# Nanobody design review: a SnoaL-like polyketide cyclase

The nanobody covers an alanine-rich helix face and the neighbouring strand and loop residues of a SnoaL-like polyketide cyclase from Pseudomonadota. This surface is largely nonpolar, with acidic side chains around it.

Target: MSDNANIQLARRWFEDVWNRRHDATVHELLHAEAVGHLEGADVHGVNEFLAARAALLGAFPDLRVTLESVIGQGDDVVVRWSATATHRGADLGLAPSNRAVGFRGISWFRFADGRIVEGWDAWNQGGLLASLQAVA

Starting nanobody: DVQLVESGGGLVQPGGSLRLSCAASGDDIRVVSAGWYRQAPGKQRELVATIGFFNEINYADSVKGRFTISRDNAKNTVYLQMNSLRPEDTAVYYCNARVLTDTDDKENYWGQGTLVTVSS

Here is the predicted structure of the unmutated complex.
């Protein structure tokens, strides 16, 4: 039963936090001492996660995430996702290009007592940013 | 109610080193990105270095290889390690940070500056 419960929490995380931008879900699902191993930075706790999300959404305000597959075992859930966005903001250090982009990744969540205690993201953030910097 | 406080400036001989710090304070504060700028007497403020949330680092050509920007998110603090200092590095150094002040707003803040003097 915990596998199914944790899978539903991971689905809710992406929908509420990344697609709907519901900050209350961050406070509810993220352990106060959680560690997120994001591409390019570790984040500790709610406030650091919110700053990381603000940086990404500040570059890609229309970001939408689609869950392609969700697999769970015990306290672990792994999500294979894809995303679409438009580069309309400058928060990642690049002037807005207005280019439509798509990318994909995998996120690993470790749960304890219905909360995320640790997470790992793997996606080609560096390649995306380099492509937006290059003229083609 | 965010404040940025620079420290670490001073008088140093050519070839010396200084480490500048910029501490952000305030309620529920979250630094998204930050940078160091400098202004010499009679000159325009110029960019020295920037650092994004995901360590997107840029340096002015005049400081590449000598200066290193870094950040400590737990302390809401940004650093500038300045090595191999030259008289032309003499300036007031300012911290700028883009700060998320609550869940909805990002604002730019400037510190009051810290003086660096490089002379023999």
């Amino acid at each position: 039963m915990s596998d199914n419960a944790n899978i539903q929490l991971a689905r809710r995380w992406f929908e509420d936090v990344w697609n709907r931008r519901h900050d209350a879900t961050v406070h509810e699902l993220l352990h106060a001492e959680a560690v997120g191993h994001l591409e390019g930075a570790d984040v500790h706790g709610v406030n650091e996660f919110l700053a990381a999300r603000a940086a990404l959404l500040g570059a890609f305000p229309d970001l939408r995430v689609t869950l392609e597959s969700v697999i769970g075992q015990g306290d672990d859930v792994v999500v294979r996702w894809s995303a679409t966005a438009t580069h309309r903001g400058a928060d990642l250090g690049l002037a807005p290009s207005n280019r439509a982009v798509g990318f994909r990744g995998i996120s690993w969540f470790r749960f304890a007592d219905g909360r995320i205690v640790e997470g790992w993201d793997a996606w080609n953030q560096g390649g995306l940013l380099a492509s937006l910097q290059a003229v083609a | 109610d965010v404040q940025l406080v620079e420290s670490g400036g001073g008088l140093v001989q050519p070839g010396g080193s200084l480490r500048l710090s910029c501490a952000a304070s305030g309620d529920d504060i979250r630094v998204v990105s930050a940078g160091w700028y400098r202004q010499a007497p009679g000159k325009q403020r110029e960019l020295v270095a920037t650092i994004g949330f995901f360590n997107e680092i840029n340096y002015a050509d005049s400081v590449k290889g000598r200066f290193t920007i870094s950040r400590d998110n737990a302390k809401n603090t940004v650093y500038l390690q300045m090595n191999s200092l030259r008289p032309e590095d003499t300036a007031v150094y300012y911290c700028n940070a883009r700060v998320l002040t609550d869940t909805d707003d990002k604002e730019n803040y400037w510190g009051q500056g810290t003086l660096v003097t490089v002379s023999s």

All structures here are predicted, and every binding outcome is computed from them rather than measured. Numbering is sequential along each chain, not an antibody scheme. Residues belong to the binder unless marked as the target's. Each step mutates the parent sequence, meaning the best design so far.

## 1. Positions 53, 54 and 98

The mutations are Phe53 to Tyr, Phe54 to Ala and Arg98 to Tyr. The CDR2 phenylalanines cover a patch including target Val43, Ala52, Leu56 and Leu92, while Arg98 forms a salt bridge with target Asp91. Predicted affinity falls sharply, and no reliable binding pose emerges. Losing both a ring and a charge pair may explain this.

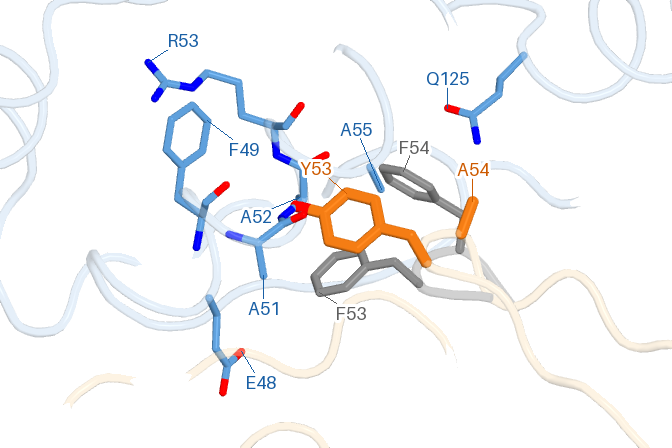
Phe54 to Ala and Phe53 to Tyr, overlaid on the parent's pose, with old side chains gray, new ones orange and target residues, including Ala52 and Ala55, blue. Dashes in these pictures mark polar contacts in a single prediction; the discussion ignores those that don't recur across predictions.

## 2. Positions 32 and 98

Val32 to Phe changes a contact with target Ala55, and Arg98 to Asn changes the partner of target Asp91. Predicted affinity decreases. The pose shifts, with Phe32 covering target Ala51, Ala52 and Ala55 and Asn98 holding no lasting contact. The added packing apparently cannot offset the missing salt bridge.

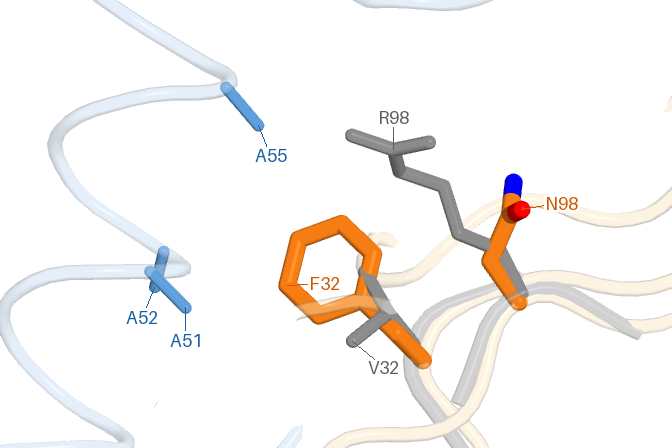
Val32 to Phe and Arg98 to Asn, with the parent overlaid on the new pose, beside target Ala51, Ala52 and Ala55.

## 3. Positions 55, 56 and 106

This step combines Asn55 to Gly, Glu56 to Val and Lys106 to Leu. Asn55 hydrogen-bonds to the target's Gly40 backbone, Glu56 rests against target Leu92, and Lys106 engages the target's Ala54 backbone and Asp91. Predicted affinity rises, and the variant becomes the parent sequence. Val56 meets target Leu94 and Leu129, while Gly55 and Leu106 make little contact. Nonpolar packing among the leucines plausibly outweighs the lost polar bonds.

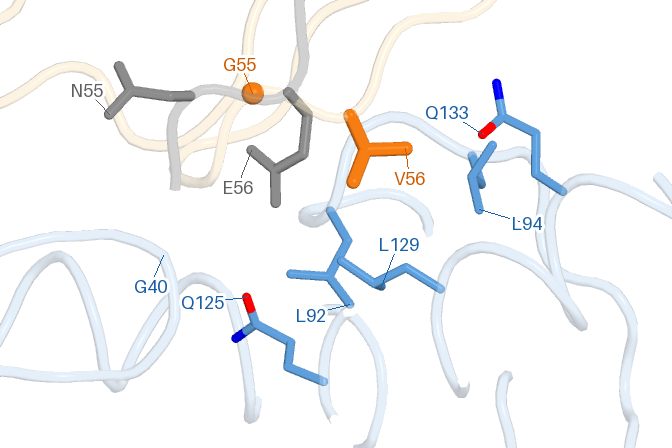
Glu56 to Val and Asn55 to Gly near target Gly40, Leu94 and Leu129.

## 4. Positions 32 and 52

Val32 to Asn accompanies Gly52 to Trp. Val32 lies on target Ala51, Ala54 and Ala55, and Gly52 grazes the target's Asp91–Gly93 loop. There is a large decrease in predicted affinity, with no dependable pose. Tryptophan may crowd the loop, and asparagine is probably a poor match for alanine methyl groups.

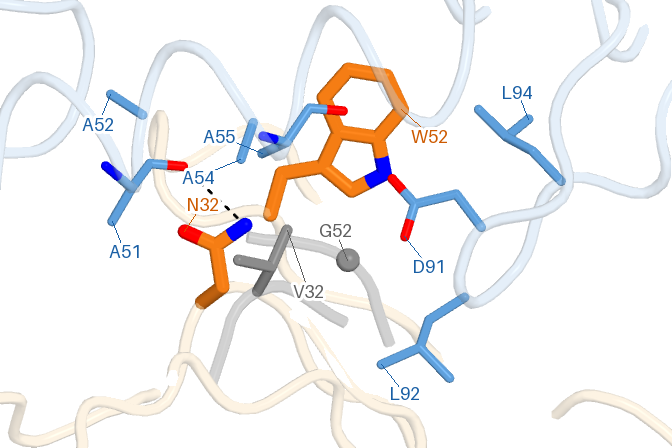
Val32 to Asn and Gly52 to Trp with target Ala55, Asp91 and Leu92.

## 5. Positions 52 and 106

Gly52 to Arg and Leu106 to Ile alter two residues that only brush target Asp91. Predicted affinity falls steeply, leaving the binder's placement uncertain. Arginine beside the target loop is the more drastic change and the likelier cause.

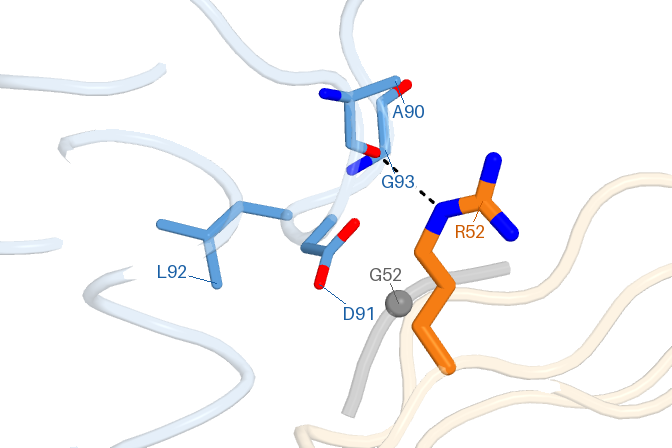
Gly52 to Arg beside target Ala90 through Gly93.

## 6. Positions 52 and 56

Gly52 to Arg, beside the same loop, now comes with Val56 to Thr, at the contact with target Leu94 and Leu129. Predicted affinity decreases greatly. Arg52 reaches target Gly93, but Thr56 loses both leucines and Arg98 loses its packing against target Asp91. Crowding and added polarity could both contribute.

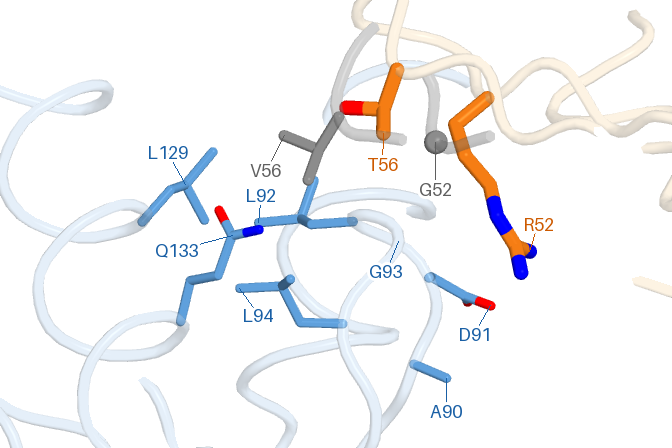
Val56 to Thr and Gly52 to Arg with target Gly93, Leu94 and Leu129.

## 7. Positions 28 and 54

Asp28 to Gly is paired with Phe54 to Leu. Asp28 skims target Asn47, whereas Phe54 nestles among target Gly40, Ala41, Ala52, Leu56 and Leu92. A steep fall in predicted affinity follows, without a trustworthy pose. Leucine is also nonpolar but may not fill the ring's space.

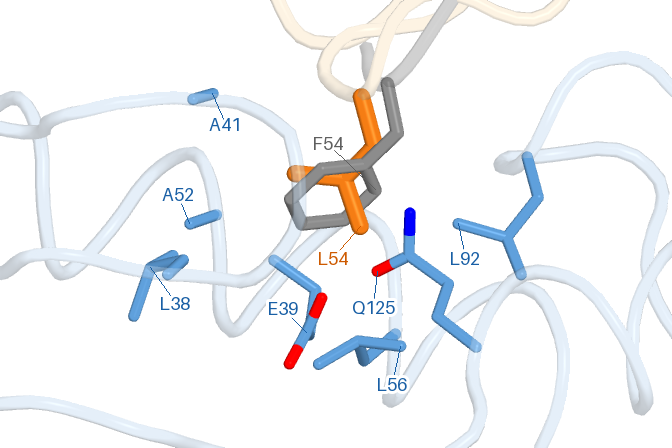
Phe54 to Leu among target Leu38, Ala52, Leu56 and Leu92.

## 8. Positions 32, 98 and 104

The mutations are Val32 to Ser, Arg98 to Lys and Asp104 to Asn. Val32 covers the target's helix alanines, Arg98 pairs with target Asp91, and Asp104 hydrogen-bonds to target His27 near the like-charged target Asp23. Predicted affinity falls heavily, and the complex is poorly defined. Serine offers less nonpolar surface, and lysine may not reproduce arginine's geometry.

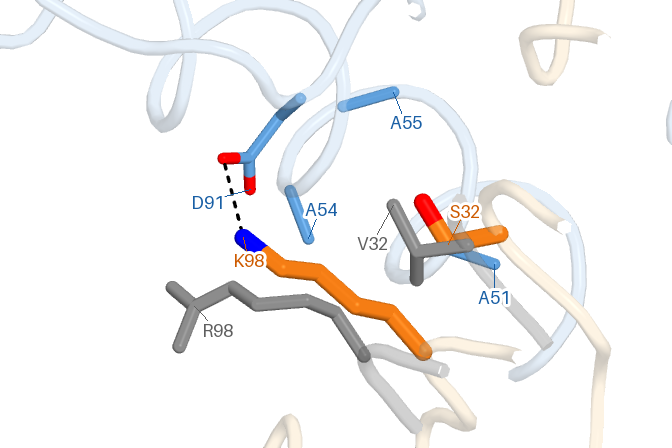
Val32 to Ser and Arg98 to Lys with target Ala51, Ala54, Ala55 and Asp91.

## 9. Positions 52, 53 and 56

CDR2 takes Gly52 to Ser, Phe53 to Glu and Val56 to Ile. Gly52 borders the target loop, Phe53 covers target Val43 and the helix alanines, and Val56 contacts target Leu94 and Leu129. Predicted affinity decreases sharply, with no convincing pose. A carboxylate on a nonpolar patch is the leading suspect, though its effect is not isolated.

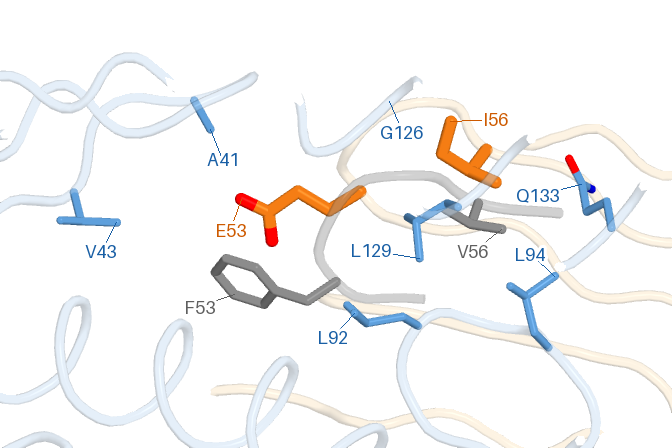
Phe53 to Glu and Val56 to Ile near target Val43, Leu94 and Leu129.

## 10. Positions 28 and 100

Asp28 to Pro alters a glancing contact with target Asn47, and Leu100 to Val shortens a CDR3 side chain lying on target Leu50 and Ala51. Predicted affinity holds about level, so the parent sequence stays. Pro28 remains peripheral and Val100 only grazes the helix, suggesting that close packing there is not essential.

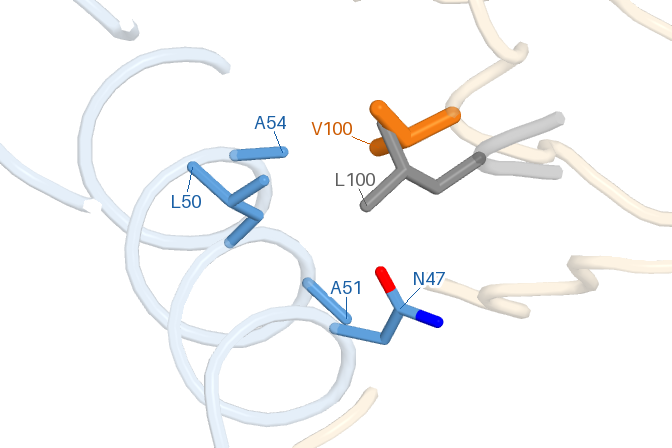
Leu100 to Val beside target Leu50, Ala51 and Ala54.

## 11. Positions 28 and 104

Asp28 to Gly and Asp104 to Ser replace one aspartate near target Asn47 and another beside target His27 and Asp23. Predicted affinity increases, and both mutations carry forward. Gly28 has no persistent contact, while Ser104 hydrogen-bonds to target Asp23, probably relieving charge repulsion. Tolerance of Gly28 also points to Leu54 as the problem in step 7.

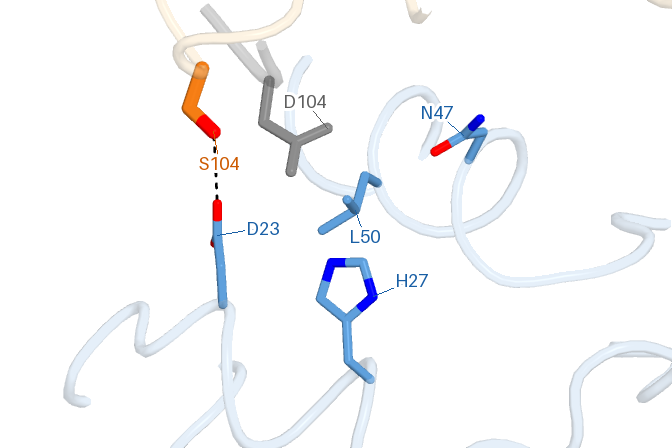
Asp104 to Ser with target Asp23 and His27.

## 12. Positions 30 and 53

Arg30 to Leu joins Phe53 to Pro. Arg30 lies along target Asn47 and Ala51, and Phe53 covers target Val43, Ala51, Ala52 and Ala55. Predicted affinity falls far below the parent's, and the pose is unreliable. Proline removes the aromatic ring and may also distort CDR2.

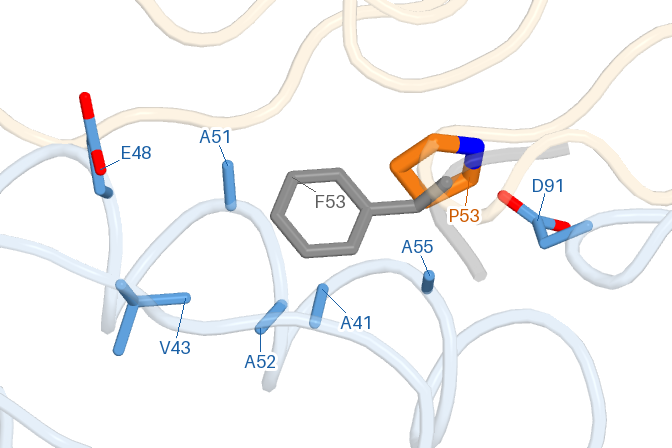
Phe53 to Pro facing target Val43, Ala51, Ala52 and Ala55.

## 13. Positions 30 and 33

CDR1 takes Arg30 to Gln, at the contact with target Asn47 and Ala51, and Ser33 to Val, where serine scarcely reaches target Asp91. Predicted affinity rises, giving a new parent sequence. Gln30 adds target Glu48 and Val33 sits against target Asp91, although Phe53 loses target Ala55. Either new contact could account for the gain.

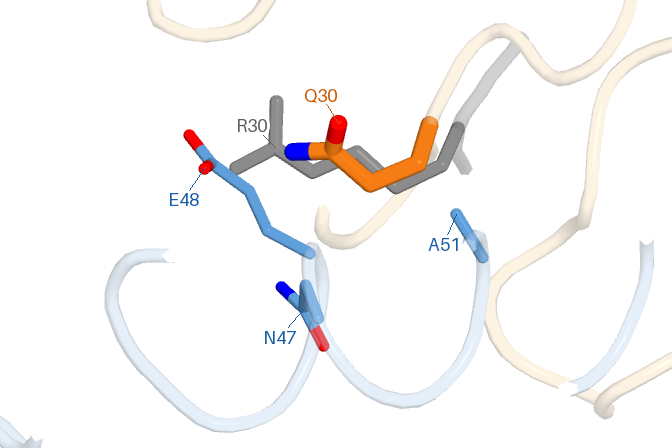
Arg30 to Gln beside target Asn47, Glu48 and Ala51.

## 14. Positions 30, 100 and 106

This step makes Gln30 to His, Leu100 to Met and Leu106 to Lys. Gln30 contacts target Asn47, Glu48 and Ala51, Leu100 rests on target Leu50 and Ala54, and Leu106 brushes target Asp91. Predicted affinity decreases greatly. Lys106 restores a salt bridge to target Asp91, but His30 loses target Glu48 and Met100 hardly meets the helix. The lost packing may outweigh the charge pair.

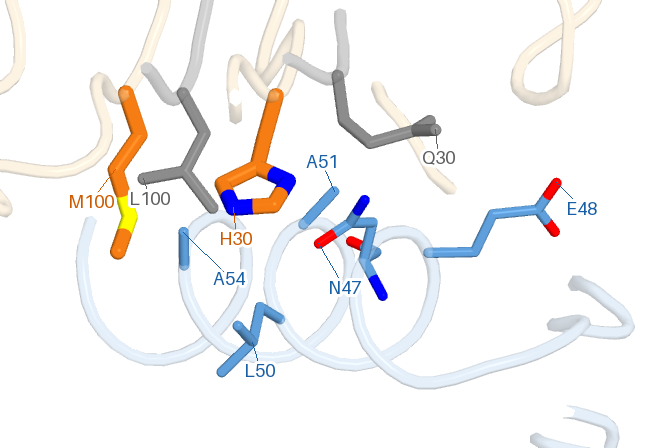
Gln30 to His and Leu100 to Met along target Glu48, Leu50 and Ala54.

## 15. Positions 30 and 31

Gln30 to Arg revisits the contact with target Asn47, Glu48 and Ala51, while Val31 to Ile enlarges a residue grazing target Ala51. Predicted affinity is essentially unchanged, and neither mutation is kept. Arg30 covers the same residues and Ile31 has no stable contact, which suggests arginine and glutamine serve similarly.

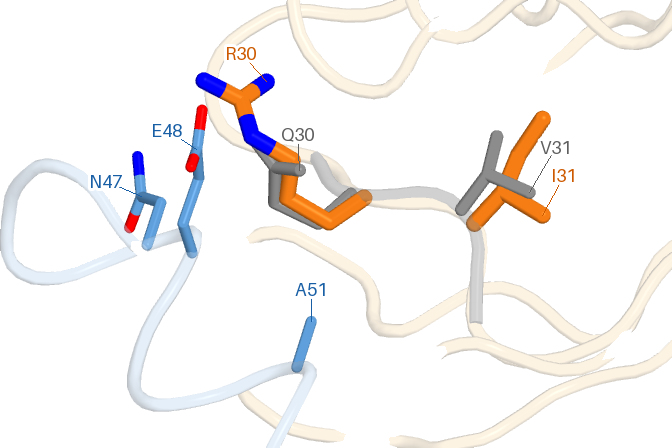
Gln30 to Arg and Val31 to Ile near target Asn47, Glu48 and Ala51.

## 16. Positions 30 and 56

Gln30 to Lys changes that same helix contact, and Val56 to Asn changes the residue against target Leu94 and Leu129. Predicted affinity falls. Lys30 gains a salt bridge with target Glu48, but Asn56 retains only target Leu129. A polar amide among leucines is a plausible cost.

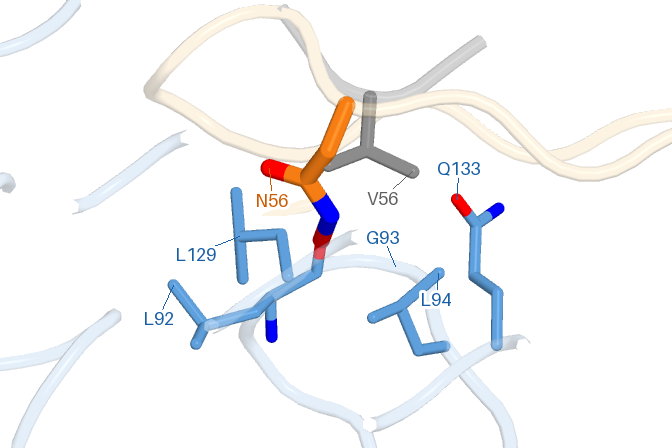
Val56 to Asn with target Leu92, Leu94 and Leu129.

## 17. Positions 29, 30 and 102

Ile29 to Ser, Gln30 to Arg and Asp102 to Ser come together. Of the old residues, only Gln30 consistently touches the target, at Asn47, Glu48 and Ala51. Predicted affinity increases, and all three enter the parent sequence. Arg30 keeps those contacts, neither serine gains a lasting one, and Arg98 regains packing against target Asp91. The contacts do not clearly explain the gain.

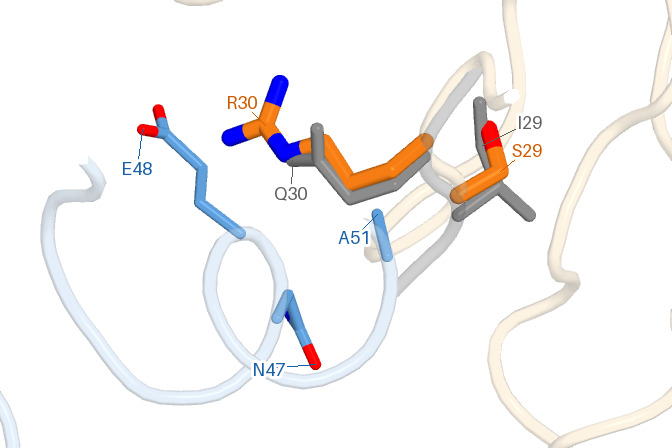
Gln30 to Arg and Ile29 to Ser near target Asn47, Glu48 and Ala51.

## 18. Positions 28 and 50

Gly28 to Leu accompanies Thr50 to Ala. Gly28 skims target Asn47, and Thr50 has no regular target partner. Predicted affinity decreases. Neither new residue makes lasting contact, so the effect is probably indirect. Hydrogen bonds to target Asn47 appear, but Asn58 loses its bond to the target's Gly93 backbone, and Arg30 and Arg98 lose some packing.

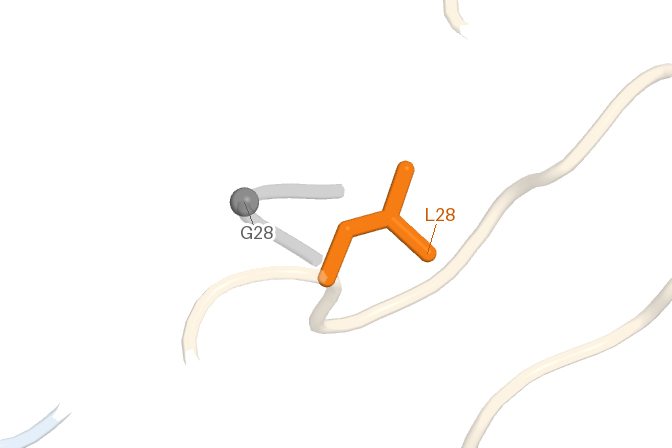
Gly28 to Leu, with the parent overlaid on the new pose and no target residue near enough to draw.

## The resulting design

The best design comes from step 17: DVQLVESGGGLVQPGGSLRLSCAASGDGSRVVVAGWYRQAPGKQRELVATIGFFGVINYADSVKGRFTISRDNAKNTVYLQMNSLRPEDTAVYYCNARVLTSTSDLENYWGQGTLVTVSS

Its predicted affinity is far above the starting nanobody's, and its interface is modelled with confidence. It carries Gly28, Ser29, Val33, Gly55, Val56, Ser102, Ser104 and Leu106, with position 30 back at arginine.

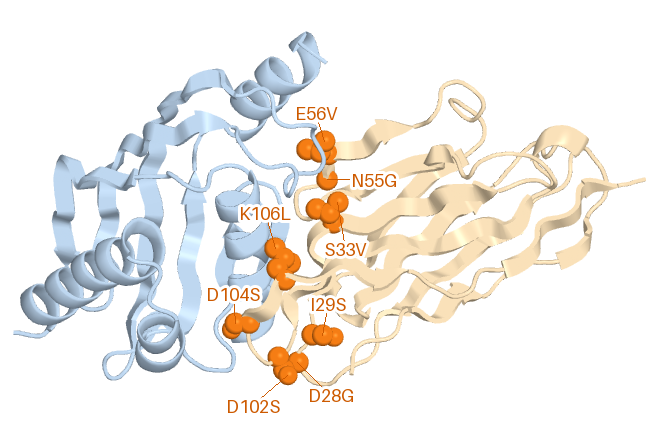
The final complex, with the target pale blue, the binder pale orange and side chains that differ from the start as orange spheres.

## What this target wants

The predictions favor a nonpolar core: aromatic Phe53 and Phe54 over the patch around target Ala52, compact Val32 on the helix alanines, and Val56 against target Leu94 and Leu129. Around it, they favor Arg98 and Val33 at target Asp91, arginine or glutamine at position 30, and small, neutral Ser104 beside target Asp23. Asn58 bonds to the target's Gly93 backbone, and Leu100 adds helix packing, though valine appears tolerated there.

They disfavor replacing Gly52, giving up either phenylalanine or Arg98, and placing polar side chains at positions 32 or 56. Added salt bridges do not rescue the variants that lose packing. Because every step combines mutations, these preferences for individual positions remain inferences.